Our target was a DinB-like domain-containing protein from the Bacteroidota/Chlorobiota group of bacteria, and the sequence we used may be just one domain of it. The site was a mostly helical surface, and facing it was a minibinder of 65 residues.

Here is the target: MKLAEACKDVLEQLAVVVREIDQEDFVKPVDLLNNSTIGQHVRHTLEFFICLKENFSTGVVNYDGRNHDQIIESDKFAALGVIYDINTFLDTHQQDTPLHLVVNYDLSHDGIENISTNYFRELSYNIEHAIHHMAIIKIGLKIAAPYVSIPSHFGVAVSTIKFQRAQIQSPDNT

And here is the starting design: MLSIDDLKELMWREFFELASEYKKEGLDEEEIEEKIFEYFKKKFPDVPDDKLREVVEFFMEIYFR

Structure prediction before any mutation:
Amino acid sequence: MKLAEACKDVLEQLAVVVREIDQEDFVKPVDLLNNSTIGQHVRHTLEFFICLKENFSTGVVNYDGRNHDQIIESDKFAALGVIYDINTFLDTHQQDTPLHLVVNYDLSHDGIENISTNYFRELSYNIEHAIHHMAIIKIGLKIAAPYVSIPSHFGVAVSTIKFQRAQIQSPDNT
Amino acid sequence: MLSIDDLKELMWREFFELASEYKKEGLDEEEIEEKIFEYFKKKFPDVPDDKLREVVEFFMEIYFR
């Protein structure tokens, strides 16, 4: 499976639940999530993809400098539109490209570093980041919006899915 | 009577499809907004213009951020 298609599969899993959730429940605080909302975790999921998309042409990606657009967390149709726009970007950007990642890991001083990376490496990171937030979203949906049908692989790493399928068809005897 | 949220549900997918196509065609932001508004005006002739405009402008702000 191509990496861009893997991203689109993850985003479609997210879009399915966002389409079905009522707007009231999208913005409702969930006690077990420290009073965060499903909309906030949807925004967190999408922000890294947005940051990569918006900074692609400059060749420099800085996730710490990403825009925290509250409209994405407050309106489910804004979130759906953003997912559509990310998918359009993925369809038109299928070649790997050198990039630079700006990070700040030294809290005491000037810890800004410029790390050589590439587009496919950042897409892979964006998928893993999304899976983490989708695990949280799944918990929130079960509590605050149990009427939403959750895809069976929602928030599950691809390697875990492949292992489970191998157990059903040809279990690993080693 | 259709609420703003009802209109957003009916319009969001086609809005983003049309905006993407018109941007590929080289239309500027103002041209894209007006073409999309006229499309939805024909599709929803019984919806007041001010409600359609509100929803179109909402999605324009998201797409052109």
């Amino acid at each position: 499976m191509k990496l861009a298609e893997a991203c689109k599969d993850v985003l479609e899993q997210l879009a399915v639940v966002v389409r079905e959730i009522d707007q009231e429940d999208f913005v409702k605080p969930v006690d077990l999530l420290n009073n965060s909302t499903i909309g906030q975790h949807v925004r967190h999921t999408l922000e890294f993809f947005i940051c990569l998309k918006e900074n692609f042409s400059t060749g420099v990606v800085n996730y710490d400098g990403r825009n925290h657009d509250q409209i994405i967390e407050s309106d489910k149709f804004a979130a759906l539109g953003v997912i559509y726009d990310i998918n359009t970007f993925l369809d038109t950007h299928q070649q790997d490209t050198p990039l630079h990642l700006v990070v700040n890991y030294d809290l005491s001083h000037d810890g800004i570093e410029n790390i050589s990376t590439n587009y496919f490496r950042e897409l892979s990171y964006n998928i893993e980041h999304a899976i983490h937030h989708m695990a949280i979203i799944k918990i929130g949906l079960k509590i605050a919006a149990p009427y939403v049908s959750i895809p069976s692989h929602f928030g599950v790493a691809v390697s875990t899915i492949k292992f489970q399928r191998a157990q059903i068809q040809s279990p690993d005897n080693t | 009577m259709l609420s703003i949220d009802d209109l957003k549900e009916l319009m969001w997918r086609e809005f983003f499809e049309l905006a993407s196509e018109y941007k590929k065609e080289g239309l500027d932001e103002e041209e894209i907004e007006e073409k999309i508004f006229e499309y939805f005006k024909k599709k929803f002739p019984d919806v007041p213009d001010d409600k359609l405009r509100e929803v179109v402008e909402f999605f324009m702000e998201i797409y052109f951020r």

The site ran along a target helix carrying Phe77, Ala78, Gly81, Tyr84 and Asp85, with Asp69 and Asp75 in loops nearby. The binder met it with its first and third helices and its last residue.

Everything I say about binding rests on computed structures of the interface, and nothing was measured. Each variant was built on the best design so far, which I'll call the template, and compared with it.

## Variant 1: F16M

F16M: a far worse binder, by prediction. In the binder's first helix, Phe16 lay against the target's Gly81 and Tyr84, and methionine touched the same residues. So the contacts alone don't explain the drop. Glycine has no side chain, though, and I'd infer that a flat, rigid ring covered that exposed stretch of helix better than a flexible chain could. We kept the starting design.

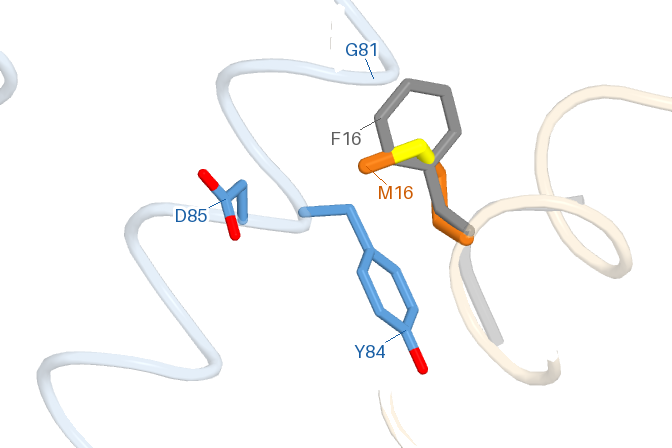
F16M beside the target's Gly81, Tyr84 and Asp85, with the old side chain in gray, the new one in orange and target residues in blue. Here and below, any dashes link polar atoms that lie close in one sampled model; the text counts only contacts that most of the models share.

## Variant 2: K8R

The model suggested that K8R left affinity for the target far lower than before. Lys8, also in the binder's first helix, had formed a salt bridge with the target's Asp75 while resting against Phe77. With arginine, the binder could not be placed reliably, so we had no new contacts to read. The charge was the same, so perhaps the broader tip of arginine fitted poorly. Lysine stayed.

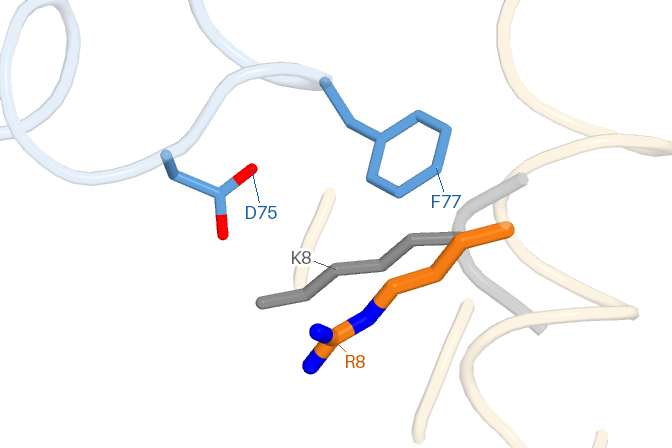
K8R with the target's Asp75 and Phe77.

## Variant 3: E9V

The E9V change was predicted to hurt binding badly. Next door on the binder, Glu9 had leaned on the target's Phe77, and you might expect valine to suit an aromatic neighbor. But this complex too came out uncertain. Losing the charge, or putting a branched side chain into the helix, may have been responsible. We dropped the edit.

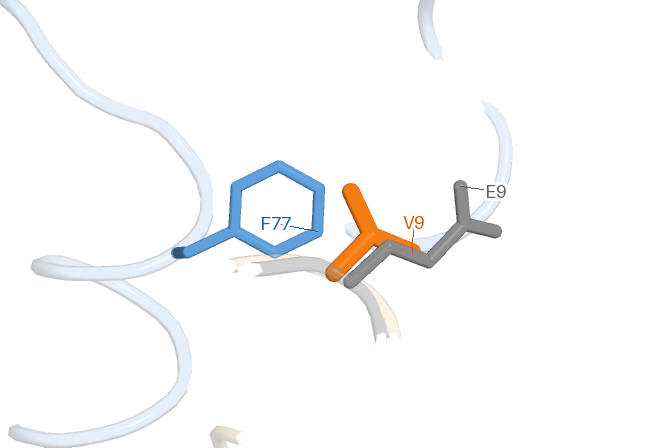
E9V near the target's Phe77, with the variant laid onto the earlier design's pose.

## Variant 4: F16H and F58M

F16H with F58M: a much weaker predicted binder. In the template, Phe16 covered the target's Gly81 and Tyr84, while Phe58, in the binder's third helix, touched the target's Ile71, Asp75 and Ala78. The variant had no dependable docking arrangement. Trading large hydrophobic rings for a smaller polar ring and a flexible chain plausibly weakened the packing, but we couldn't divide the blame. Neither edit was kept.

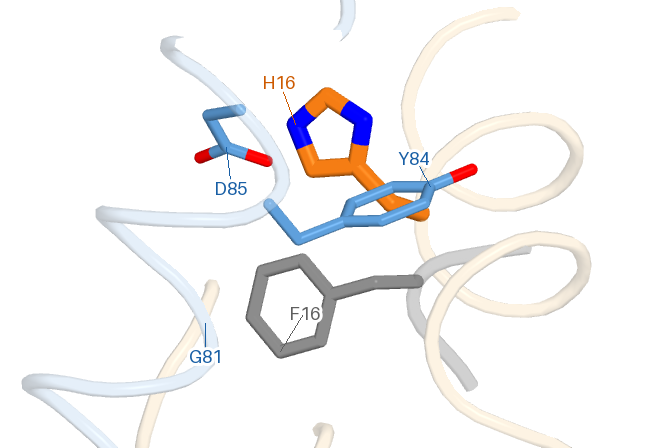
F16H among the target's Gly81, Tyr84 and Asp85.

## Variant 5: F16Y

According to the model, F16Y left affinity far below the template's. Tyrosine still met the target's Gly81 and Tyr84. Elsewhere, the binder's Trp12 picked up the target's Arg19, and the binder's Tyr63 lost touch with the target's Asp85. My reading is that the extra hydroxyl was hard to accommodate and shifted the binder. A ring alone was apparently not enough, and phenylalanine remained.

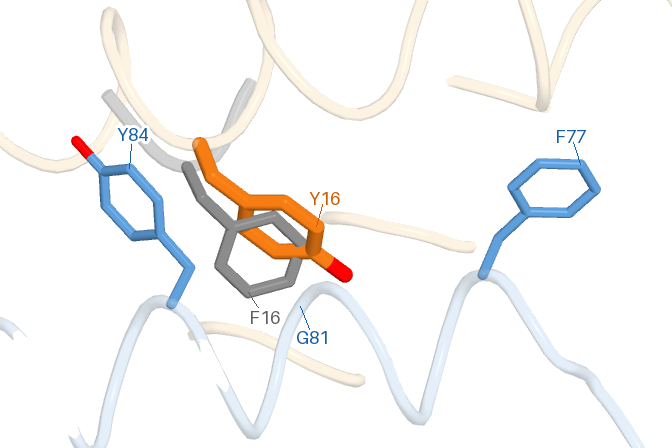
F16Y with the target's Phe77, Gly81 and Tyr84.

## Variant 6: D5L

The D5L change helped predicted binding. Asp5, early in the binder's first helix, had sat close to the target's Asp75, one negative charge beside another. Leucine removed that pairing and settled against the target's Gln23 and Phe77. It probably both relieved repulsion and added hydrophobic packing around that ring. This variant became the template.

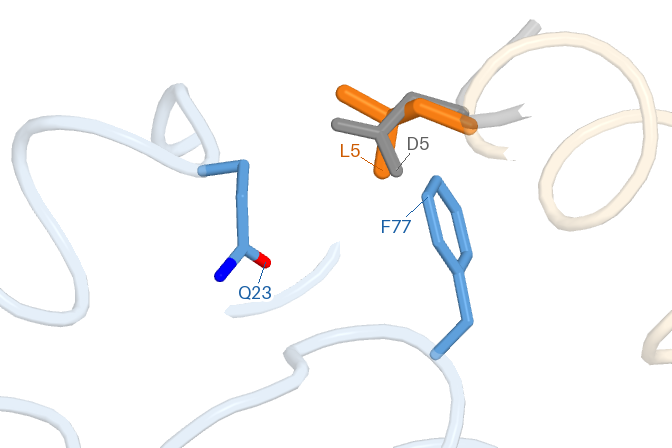
D5L next to the target's Gln23 and Phe77.

## Variant 7: F16M with Leu5 in place

F16M on the new template: again a far worse binder in the prediction. Methionine kept the ring's contacts with the target's Gly81 and Tyr84. But in the binder, Tyr63 came away from the target's Asp85, and Arg65 lost its packing and salt bridge with the target's Asp69. That suggests Phe16 helped seat the binder's far end as well. We discarded the edit.

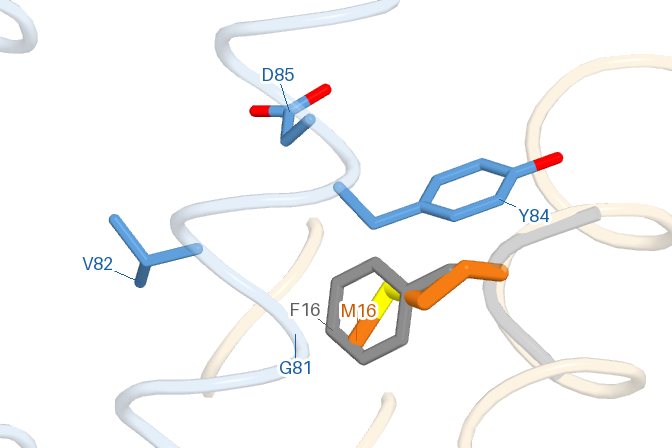
F16M with the target's Gly81, Val82, Tyr84 and Asp85.

## Variant 8: R13M and F16T

The model suggested that R13M and F16T together lowered affinity sharply. The binder's Arg13 had been near the target's Arg19, so methionine should have eased a meeting of like charges. Threonine, however, offered much less surface than Phe16 had laid over the target's Gly81 and Tyr84. No trustworthy placement emerged. Given the earlier edits at position 16, I suspect threonine, but R13M was never tried alone. The template stood.

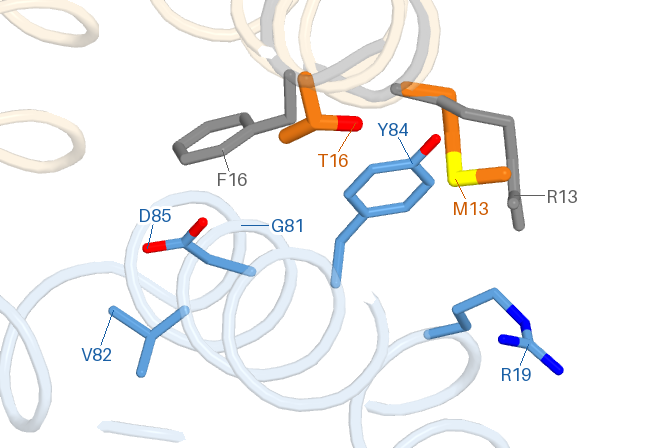
R13M and F16T near the target's Arg19, Gly81, Tyr84 and Asp85, with the variant laid onto the earlier design's pose.

## Variant 9: R65E

The R65E change was expected to hurt binding severely. Arg65, the binder's last residue, had lain against the target's Asp69 and formed a salt bridge with it. Glutamate made a hydrogen bond to the target's Asn67, but brought its negative charge close to Asp69. That repulsion seems to have outweighed the new bond. We kept arginine.

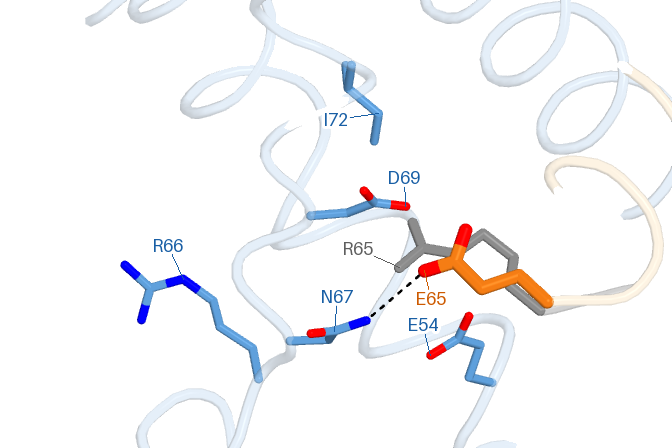
R65E with target residues including Glu54, Asn67 and Asp69.

## Variant 10: I62L

I62L: essentially no change in predicted binding. In the binder's third helix, Ile62 had rested on the target's Ala78. Leucine kept that contact and reached the target's Val82, and the binder's Phe16 now touched the target's Asp85. Either hydrophobic shape seemed to serve, so additional contacts need not mean a better design. Isoleucine stayed.

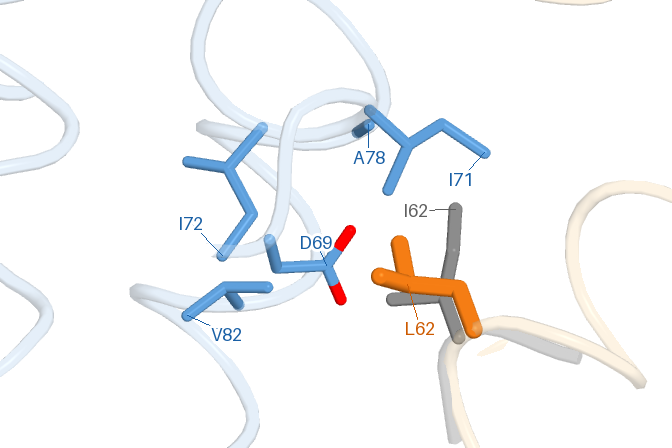
I62L with target residues including Ile71, Ala78 and Val82.

## Variant 11: L2Y and Y63K

The model suggested that L2Y with Y63K left affinity higher than before. Position 2, in the binder's opening loop, had no lasting contact with the target as either residue. In the binder's third helix, Tyr63 had touched the target's Asp85, and lysine kept that contact while adding a salt bridge. The binder's Phe16 also reached Asp85. The new charge pair is a tempting explanation, but neither edit was tested alone, so the credit belongs to the pair. Both went into the template.

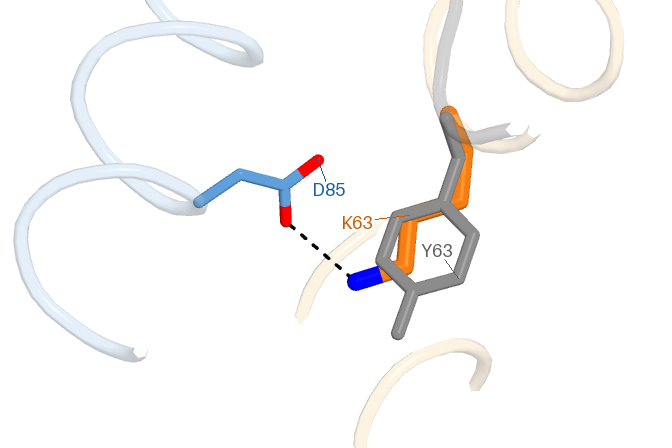
Y63K facing the target's Asp85.

## Variant 12: E38Q

The E38Q change was about neutral for predicted binding. Position 38 lay in the binder's second helix, where neither glutamate nor glutamine engaged the target. Removing a charge away from the interface apparently mattered little, and we left the template alone.

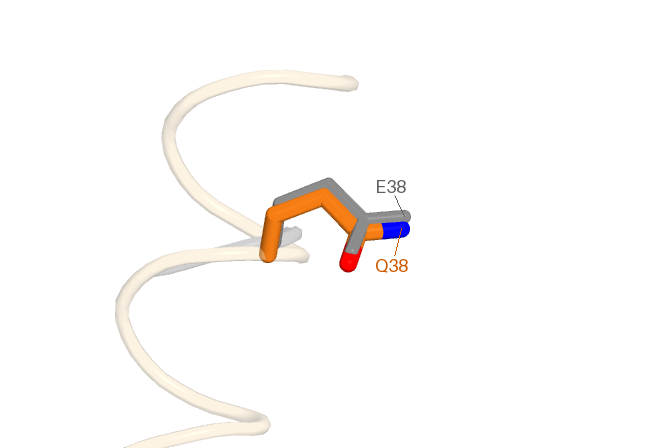
E38Q, with no target residue close enough to be drawn.

## Variant 13: E9D

E9D: about the same binding, as modelled. Aspartate at the binder's position 9 touched the target's Phe77 just as glutamate had. Recall that valine fared badly here, though on an earlier template. Together, those results suggest that an acidic or unbranched-at-the-base side chain mattered more than its length. Glutamate was retained.

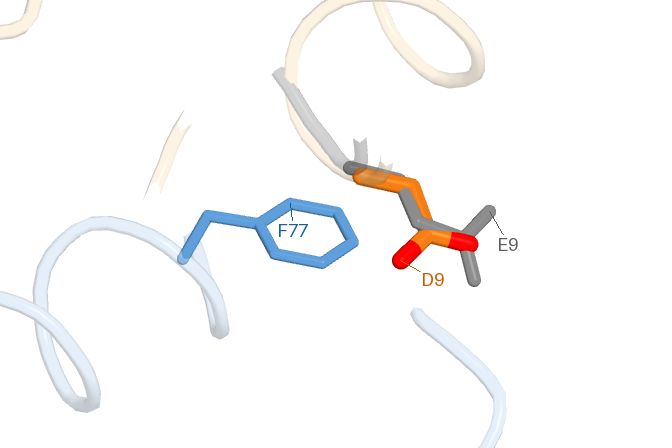
E9D beside the target's Phe77.

## Variant 14: E61Y

The model suggested that E61Y left affinity roughly where it was. Glu61, in the binder's third helix, had made no regular contact with the target, whereas tyrosine reached the target's Ile71. That contact may have been too peripheral to add much. We didn't carry it forward.

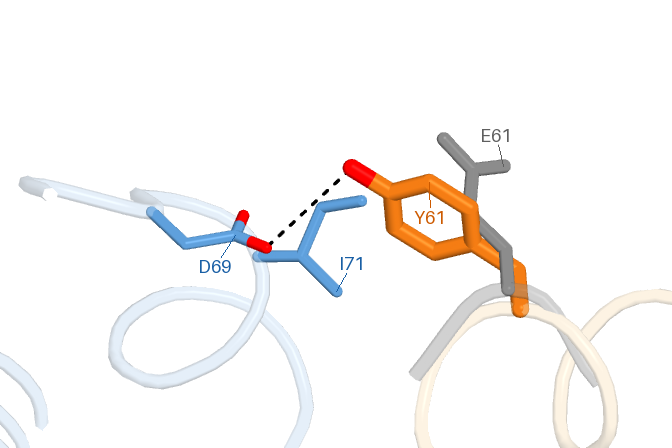
E61Y near the target's Asp69 and Ile71.

## Variant 15: E29K

The E29K change made little difference to predicted binding. It reversed a charge in the binder's second helix, but neither side chain interacted with the target, which probably explains the tolerance. The template was unchanged.

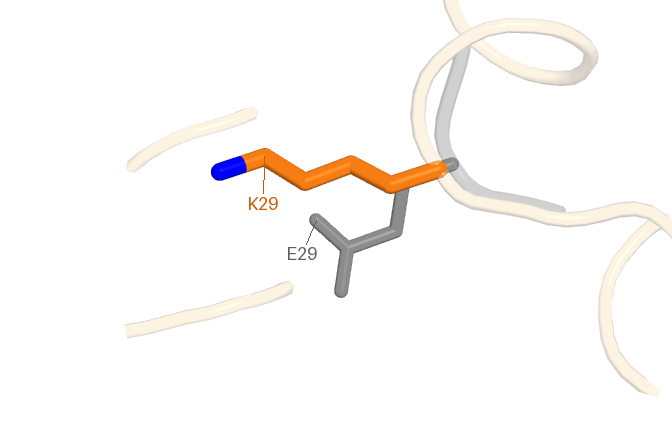
E29K, with no target residue near enough to show.

## Variant 16: D50E

D50E: no real change in computed binding. This edit lengthened an acidic side chain in the binder's third helix, at a position that stayed clear of the target before and after. We kept aspartate.

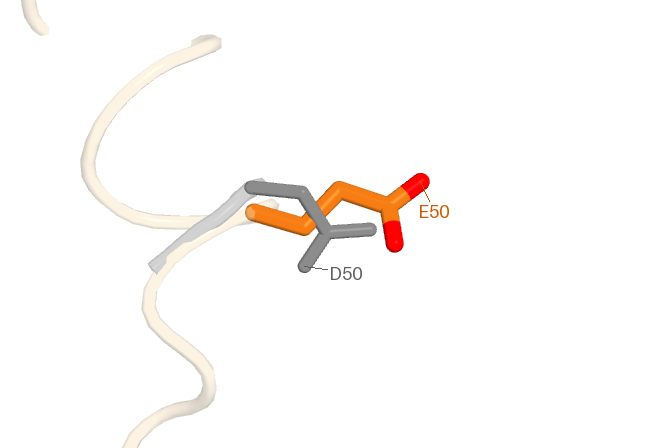
D50E, with no target residue within drawing range.

## Variant 17: R65N

By the model's estimate, R65N left affinity about where it had been. Asparagine at the binder's end gave up arginine's packing and salt bridge with the target's Asp69, and found no stable replacement. So that bridge looked dispensable, at least on this template. It also suggests that glutamate's problem had been repulsion more than the lost bridge, although the template had changed in between. Arginine remained.

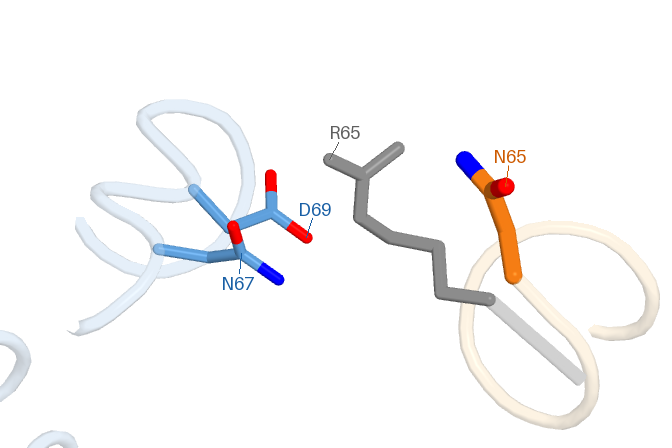
R65N with the target's Asn67 and Asp69.

## Variant 18: F59M

The F59M change was predicted to hurt binding. Phe59, in the binder's third helix, had pressed against the target's Phe77, and methionine only grazed it. The likely cost was the loss of packing between aromatic rings. We kept phenylalanine.

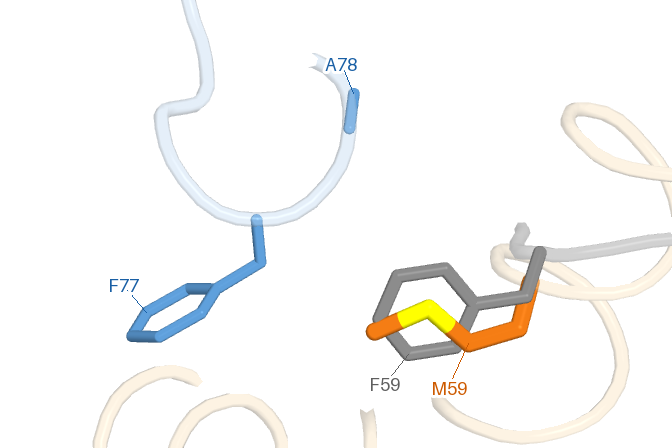
F59M with the target's Phe77 and Ala78.

## What the predictions favored

The best design overall was variant 11, carrying L2Y, D5L and Y63K. Its interface was modelled with confidence, and it was predicted to bind far better than the starting design.

Here is its sequence: MYSILDLKELMWREFFELASEYKKEGLDEEEIEEKIFEYFKKKFPDVPDDKLREVVEFFMEIKFR

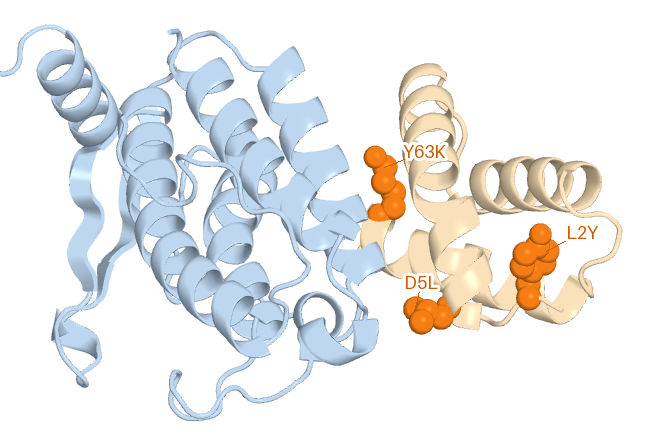
The whole final complex, with the target in pale blue, the binder in pale orange and the side chains that differ from the start as orange spheres.

So what did this target want? The predictions favored close packing around its Phe77, supplied by the binder's Leu5, Lys8, Glu9, Trp12 and Phe59. Over the target's Gly81 and Tyr84, they favored phenylalanine at binder position 16, where every replacement tried, alone or paired, did far worse. The target's Ala78 was covered by the binder's Phe58 and by either isoleucine or leucine at position 62.

Around that core, the best design set Lys8 against the target's Asp75 and Lys63 against the target's Asp85, though Lys63 was only tested alongside Tyr2. Binder position 9 accepted either acid, and position 65 accepted arginine or asparagine.

The predictions argued against acids at binder positions 5 and 65, next to the target's aspartates, and against arginine at 8, valine at 9 and methionine at 59. They favored keeping the binder's aromatic contacts intact and keeping negative charge away from the target's own.